# Mutating a minibinder against Strongyloides insulin-like peptide type delta

The target is insulin-like peptide type delta from Strongyloides.

Target sequence: MKNIYLLNFILILFSFQGETVIEKLCGDKLQQYMIKACAFGKENKPCMIGDVEKLKYDCCNSGCNMNKIYLYCCFTNQCLKLCYPNKNYTNNEIY

Starting binder: SILEELNRIEREFPLTEQEKSIIYILRKLAKEGDLEQIRSLSEFFKDRRPEIYERIMRALAEEQ

Predicted structure:
Amino acid sequence: MKNIYLLNFILILFSFQGETVIEKLCGDKLQQYMIKACAFGKENKPCMIGDVEKLKYDCCNSGCNMNKIYLYCCFTNQCLKLCYPNKNYTNNEIY
Amino acid sequence: SILEELNRIEREFPLTEQEKSIIYILRKLAKEGDLEQIRSLSEFFKDRRPEIYERIMRALAEEQ
């Protein structure tokens, strides 16, 4: 019984470390990370700016973490209007 | 609270578009309670905007 609680605690610690650790991210896994980082509110499409194709290449070939992906997010009102034109989002709300 | 401090930072400082987006992400992480990710992401400001970095770190210390 004690080992079950210890194993569960270890799994929680690995989850935290996985978000800051550099790892190679490609395809669907990278898409999941990009949504987690850059999808506004409850959207399933990330809102990003800059050279996203370079980010994808670097993440897949060299590796990245959430911090690197966050740098490509754009949540200004201008970006939100372009990314989600029918939603009327503003960046002063946390959805 | 860290969320209140992040709101004050956005109102008090002129911010680039990228900085505004980073502050939004930090506010979202604060609402989720992910203080470790806030600390990690705030490193973006350490050399770029040390006055913002220090306020975030102070607010994080008070949250703990």

Every structure and binding effect described here was predicted by computation, not measured.

## Step 1: Ser21→Asn, Tyr24→His, Leu29→Phe

All three mutations fell in the binder's second helix. Ser21 lay against the target's Cys74 and hydrogen-bonded to the Phe75 backbone, Tyr24 rested on target residues Phe40, Phe75, Asn91 and Ile94, and Leu29 grazed the target's Tyr70.

The combination was predicted to be damaging, and the starting design remained the running best. The variant could not be placed reliably on the target, so no single mutation could be blamed.

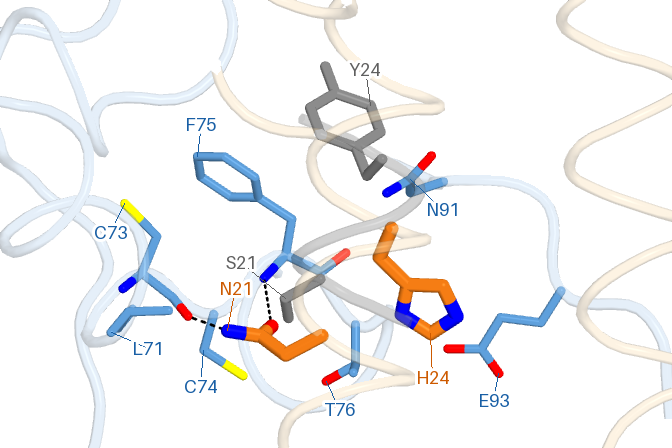
Tyr24→His and Ser21→Asn near target residues Cys74, Phe75 and Asn91, with old side chains in gray, new ones in orange and target residues in blue. Here and below, any dashes link polar atoms that lie close in one sampled model; some don't hold up in repeat predictions, and the text doesn't count them.

## Step 2: Glu17→Asn, Gln18→Gly, Tyr24→Phe

Binder Glu17 hydrogen-bonded to the target's Thr76 and Gln18 to the backbone of its Leu71, while Tyr24 sat against its Phe40 and Phe75.

Much weaker binding was predicted, with no dependable model of the complex, and the variant was dropped. Glycine has no side chain to reach Leu71 and tends to loosen helices, though the shorter asparagine or the missing tyrosine hydroxyl may also have mattered.

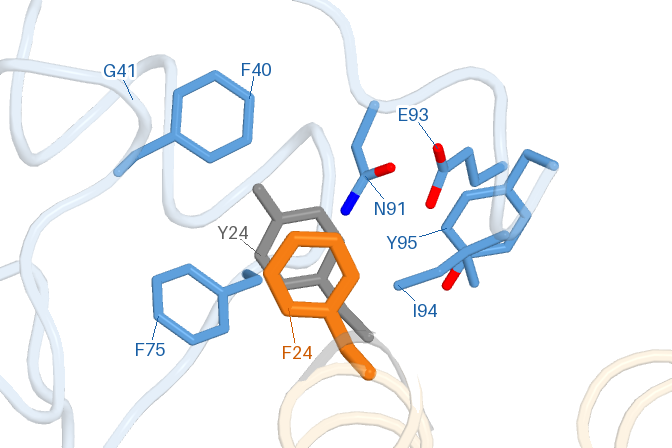
Tyr24→Phe with target residues Phe40, Phe75, Asn91 and Ile94.

## Step 3: Gln18→Tyr

Here only Gln18 changed, the binder residue bonded to the backbone of target Leu71.

The mutation was predicted to be advantageous, and this design became the running best. Tyr18 kept the hydrogen bond. Binder Ser21 shifted its packing from target Cys74 to Phe75, Leu29 settled onto Tyr70, and the Leu41 backbone bonded to Asn67, although Glu17 lost its bond to Thr76 and Ile22 left Leu71. A rigid ring may have held the same polar link more steadily than flexible glutamine.

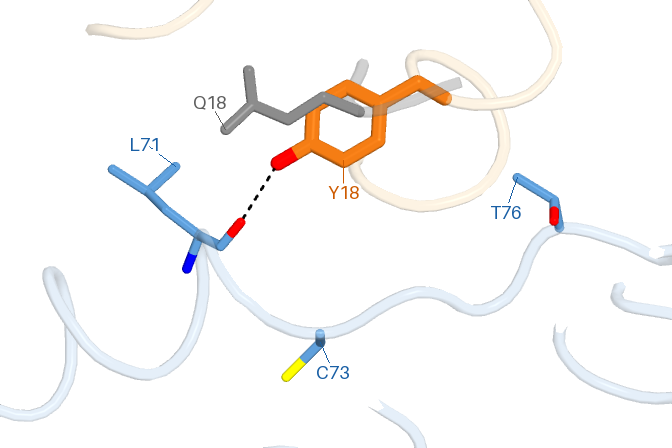
Gln18→Tyr beside target residues Leu71, Cys73 and Thr76.

## Step 4: Leu41→Asn

Leu41, in the binder's third helix, leaned on the target's Tyr70 and Leu71 and bonded through its backbone to Asn67.

Asparagine was expected to hurt badly and was not kept. No trustworthy complex emerged. Asparagine is close to leucine in size but polar, so it probably made a poor cover for this hydrophobic patch on a target helix.

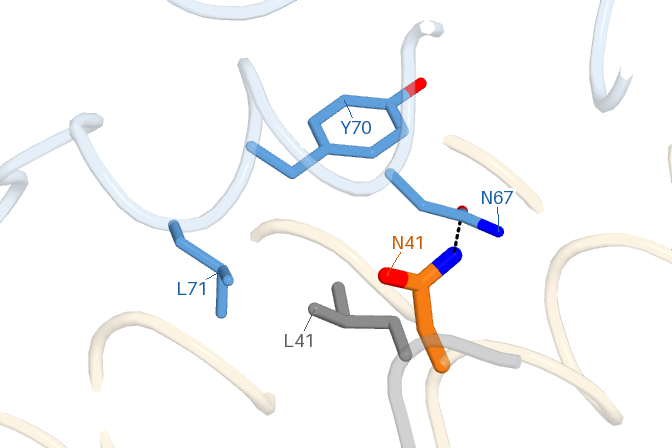
Leu41→Asn facing target residues Asn67, Tyr70 and Leu71.

## Step 5: Tyr18→Asn, Leu29→Phe

Binder Tyr18 held the hydrogen bond to the target's Leu71 backbone, and Leu29 lay on the target's Tyr70.

This pair was predicted to diminish binding, leaving the running best unchanged. Phe29 still met Tyr70, but Asn18 only brushed target Leu71 and Cys73, apparently too short to make the bond. Binder Glu17 recovered its bond to target Thr76, while the Leu41 backbone lost its bond to Asn67. Either mutation could have contributed.

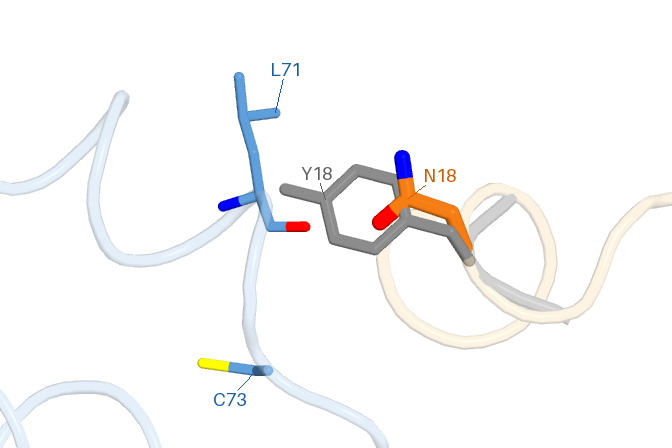
Tyr18→Asn near target residues Leu71 and Cys73, with the old binder laid onto the new pose.

## Step 6: Leu29→Phe, Glu36→Arg, Leu41→Lys

The binder's Leu29 and Leu41 both touched target Tyr70, and Leu41 also covered Leu71. Binder Glu36, in the third helix, hardly reached target Thr20.

The prediction was a steep loss of binding, and the set was discarded. The variant's position on the target was uncertain. A charged lysine on the hydrophobic patch was a plausible culprit, in keeping with step 4, but its effect was not isolated.

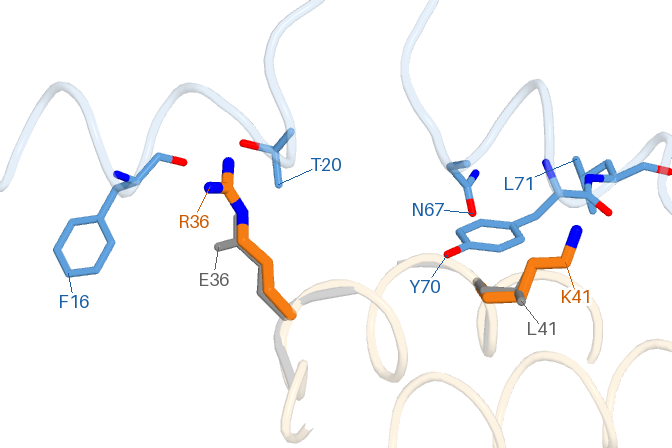
Leu41→Lys and Glu36→Arg near target residues Thr20, Tyr70 and Leu71, with the variant laid onto the earlier design's pose.

## Step 7: Leu29→Met

Binder Leu29, resting on target Tyr70, was exchanged for another hydrophobic residue.

The variant was predicted to bind more weakly, so leucine stayed. Met29 still touched Tyr70, and binder Ser40 bonded to target Asn67, but Leu41 lost both its bond to Asn67 and its contact with Leu71. Leucine's compact, branched shape may have seated the neighboring helix better than methionine's longer chain.

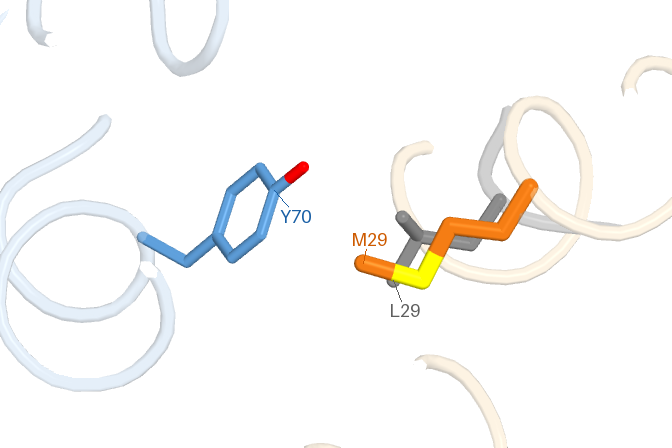
Leu29→Met against target Tyr70.

## Step 8: Arg27→His

From the binder's second helix, Arg27 reached the target's C-terminal tail, bonding to the Asn91 backbone and lying against Tyr95.

Histidine was predicted to be tolerated, but it offered no clear gain and was not adopted. His27 traded those contacts for packing on target Ile94, which suggested that the tail could accept different partners here.

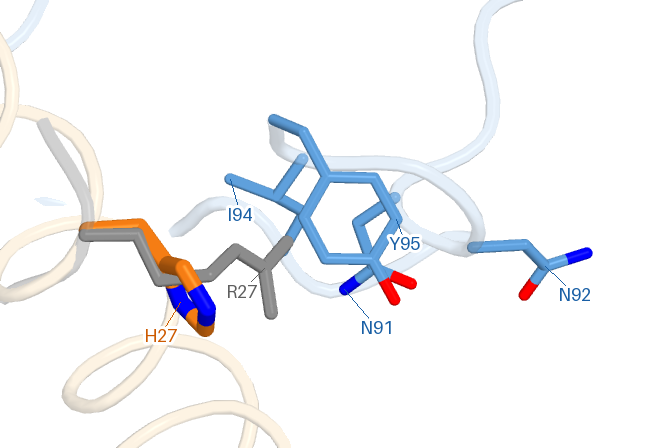
Arg27→His with target residues Asn91, Ile94 and Tyr95.

## Step 9: Tyr24→His, Asp34→Glu, Leu41→Phe

Binder Tyr24 sat against target Phe40, Phe75 and Ile94, and Leu41 against Tyr70 and Leu71. Asp34, in a binder loop, lay near the like-charged target Glu19.

Together the mutations were predicted to be severely damaging and were set aside. His24 kept Phe40 and Phe75 and bonded to the Asn91 backbone, but lost Ile94. Glu34 made no lasting contact, and Phe41 covered Asn67, Tyr70 and Leu71. These contacts did not explain so large a loss, though histidine's polarity or phenylalanine's bulk may have fitted poorly.

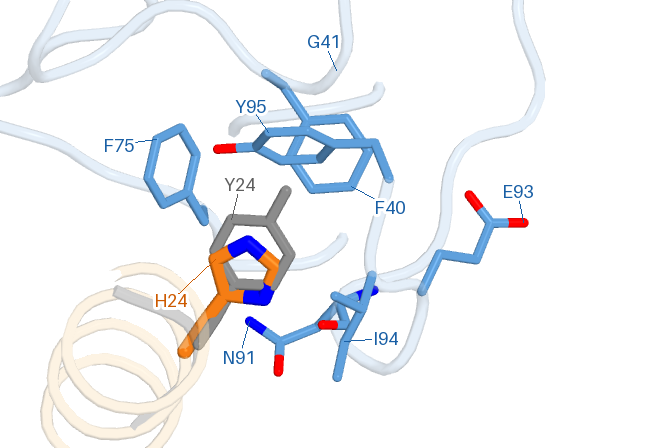
Tyr24→His among target residues Phe40, Phe75, Asn91 and Ile94.

## Step 10: Gln37→Glu

Gln37, in the binder's third helix, lay against target Tyr70.

Glutamate was expected to hurt binding, and the running best stood. Glu37 formed a hydrogen bond to Tyr70, but binder Leu41 slipped off target Leu71. The added negative charge near the target's Glu19 may have cost more than the new bond supplied.

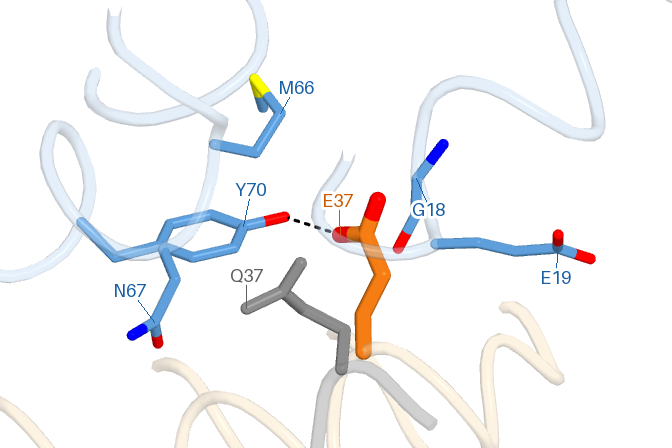
Gln37→Glu near target residues Glu19, Asn67 and Tyr70.

## Step 11: Lys28→Arg

Lys28, in the binder's second helix, donated a hydrogen bond to the backbone of target Lys36.

Predicted binding was essentially unchanged, and the mutation was not taken up at this step. Arg28 bonded instead to the backbone at target Ala37 and Ala39, while binder Leu41 lost contact with Leu71. Either long, basic side chain seemed able to serve these backbone carbonyls.

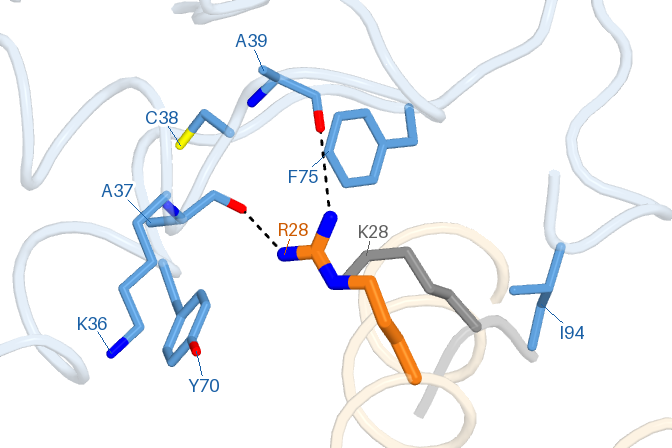
Lys28→Arg beside target residues Lys36, Ala37 and Ala39.

## Step 12: Leu3→Trp, Glu17→Trp, Tyr24→Trp

Leu3, in the binder's first helix, had no regular contact with the target. Binder Glu17 touched target Thr76, and Tyr24 touched Phe40, Phe75 and Ile94.

The variant was predicted to bind far more weakly and was abandoned. No credible binding arrangement was found. The large tryptophan rings may have crowded the interface or disturbed the binder's own fold.

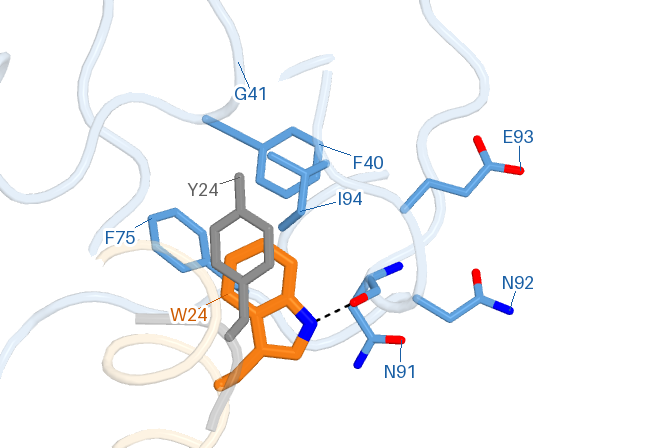
Tyr24→Trp with target residues Phe40, Phe75 and Ile94.

## Step 13: Tyr18→Ile, Leu29→Lys

These mutations replaced the binder's hydrogen-bond partner for the target's Leu71 backbone and one of its hydrophobic contacts with Tyr70.

They were predicted to diminish binding sharply, and neither was retained. The binder shifted on the target. Ile18, whose side chain cannot hydrogen-bond, scarcely reached Leu71. Lys29 formed a salt bridge with target Glu19 and a bond to Tyr70, while binder Gln37 left Tyr70 and Leu41 lost its bond to Asn67. The new polar links apparently could not replace the earlier fit.

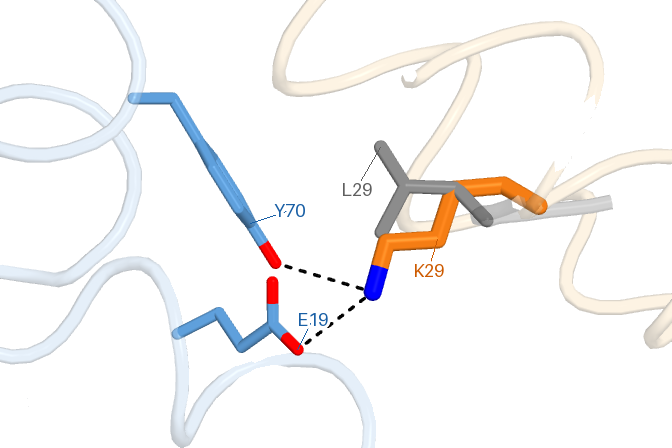
Leu29→Lys with target residues Glu19 and Tyr70.

## Step 14: Asn7→Arg, Glu10→Ala, Lys28→Arg

In the binder's first helix, Asn7 and Glu10 only skimmed target Tyr95 and Asn92, respectively. Binder Lys28 bonded to the target's Lys36 backbone.

The trio was predicted to boost binding and became the running best. Arg7 and Ala10 made no persistent target contacts, and Arg28 bonded to the Ala37 backbone. The target's tail engaged differently: its Ile94 met binder Lys20, and its Glu93 met Tyr24 and Arg27. Binder Glu17, Ser21 and Tyr24 lost packing on Thr76, Phe75 and Phe40, respectively. Since Lys28→Arg alone had been neutral, the first-helix mutations probably contributed, perhaps by making the binder more positive near Glu93.

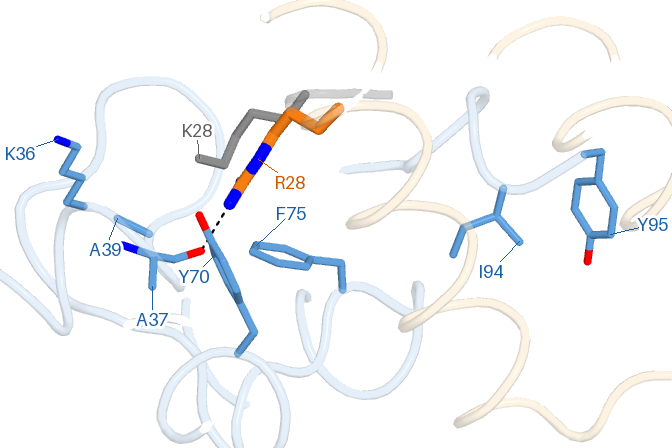
Lys28→Arg near target residues Lys36, Ala37 and Ala39.

## Step 15: Arg27→Gly

Binder Arg27 now hydrogen-bonded to the backbone of target Glu93.

Removing its side chain was expected to hurt greatly, so arginine remained. Gly27 barely reached target Ile94. Binder Lys20 lost Ile94, Tyr24 lost Glu93, and the salt bridge from Lys31 to Glu93 disappeared, although the packing lost in step 14 returned. Glycine likely left the target's tail unsupported and made the binder's helix less stable.

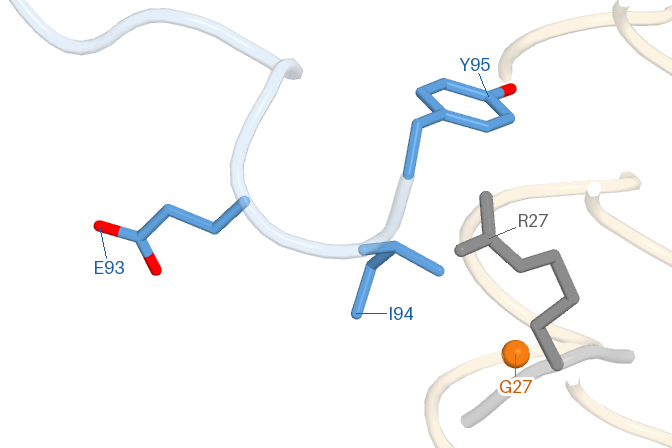
Arg27→Gly beside target residues Glu93, Ile94 and Tyr95.

## Step 16: Arg27→Leu, Gln37→Gly

Binder Arg27 held its bond to the target's Glu93 backbone, while Gln37 lay against target Glu19, Asn67 and Tyr70.

The double mutant was predicted to bind more tightly and took over as the running best. Leu27 rested on Glu93, and Gly37 made no stable contact. Binder Glu17 gained target Tyr95 and Tyr24 regained Phe40, while Phe44 drew away from Leu71. Leucine may have supported the tail while favoring the helix, and glycine may have relieved crowding, but their contributions could not be separated.

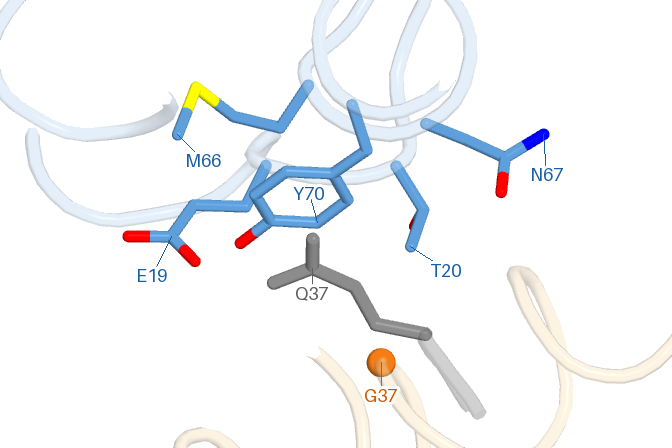
Gln37→Gly near target residues Glu19, Asn67 and Tyr70.

## Step 17: Tyr18→Trp, Ser21→Pro, Phe44→Asn

Binder Tyr18 both bonded to and leaned on target Leu71, and Ser21 bonded to the target's Phe75 backbone. Phe44, in the binder's third helix, only grazed Leu71.

A large drop in binding was predicted, and the running best was kept. The complex could not be modelled with confidence. Proline was a likely cause, since it removes serine's hydroxyl and disrupts helices, but the other mutations could not be cleared.

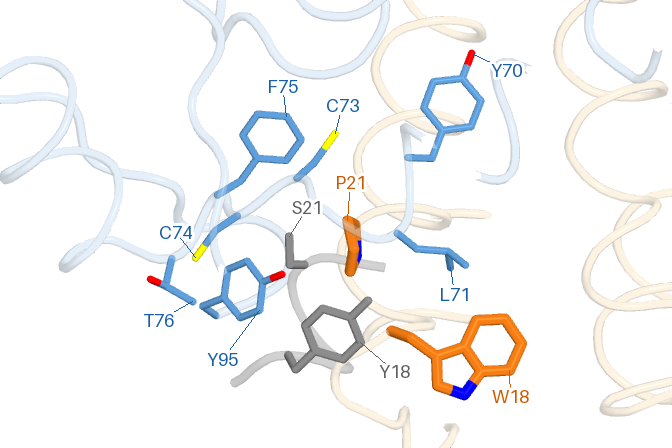
Ser21→Pro and Tyr18→Trp near target residues Leu71, Cys74 and Phe75.

## Step 18: Leu27→Pro

Leu27, within the binder's second helix, rested on target Glu93.

Proline was predicted to be highly damaging and was rejected. It yielded no reliable complex. Lacking a backbone amide hydrogen, proline probably distorted the helix that presented most of the binding residues.

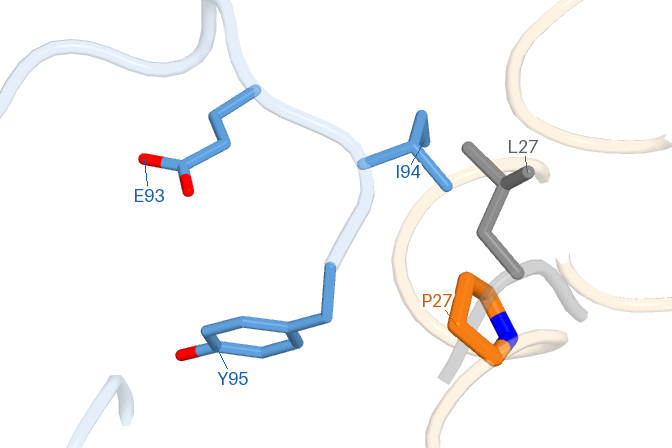
Leu27→Pro with target residues Glu93, Ile94 and Tyr95.

## What this target wants from a binder

The best design overall came from step 16 and carried Asn7→Arg, Glu10→Ala, Gln18→Tyr, Arg27→Leu, Lys28→Arg and Gln37→Gly. It was predicted to bind far more tightly than the starting design, through a confidently modelled interface.

Final binder: SILEELRRIAREFPLTEYEKSIIYILLRLAKEGDLEGIRSLSEFFKDRRPEIYERIMRALAEEQ

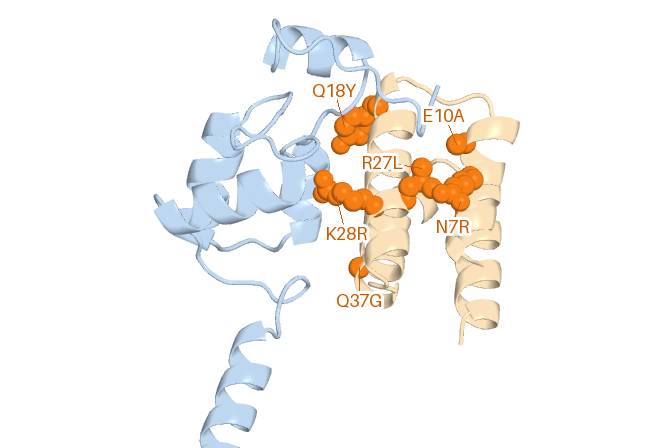
The whole final complex, with the target in pale blue, the binder in pale orange and side chains that differ from the start as orange spheres.

The predictions favored an intact second helix as the main binding surface. Binder position 18 did best with tyrosine, which bonded to and packed against target Leu71. Small, polar Ser21 bonded to the target's Phe75 backbone, and aromatic Tyr24 spanned Phe40, Phe75 and the tail. Every variant that changed these two binder residues fared worse, though always with other mutations present. Binder Ile25, never varied, supplied hydrophobic contact with target Tyr70, Cys73 and Phe75.

Around target Tyr70, the predictions favored leucine at binder positions 29 and 41. Position 27 accepted arginine, histidine or leucine against the target's tail, where binder Glu17, Lys20 and Lys31 also made contact, the last through a salt bridge to Glu93. Position 28 suited lysine or arginine as a donor to the target's backbone.

The predictions argued against glycine or proline at binder position 27, a polar side chain at 41, and a negative charge at 37, near target Glu19. They also gave no reason to trade well-fitted hydrophobic packing for an extra hydrogen bond or salt bridge.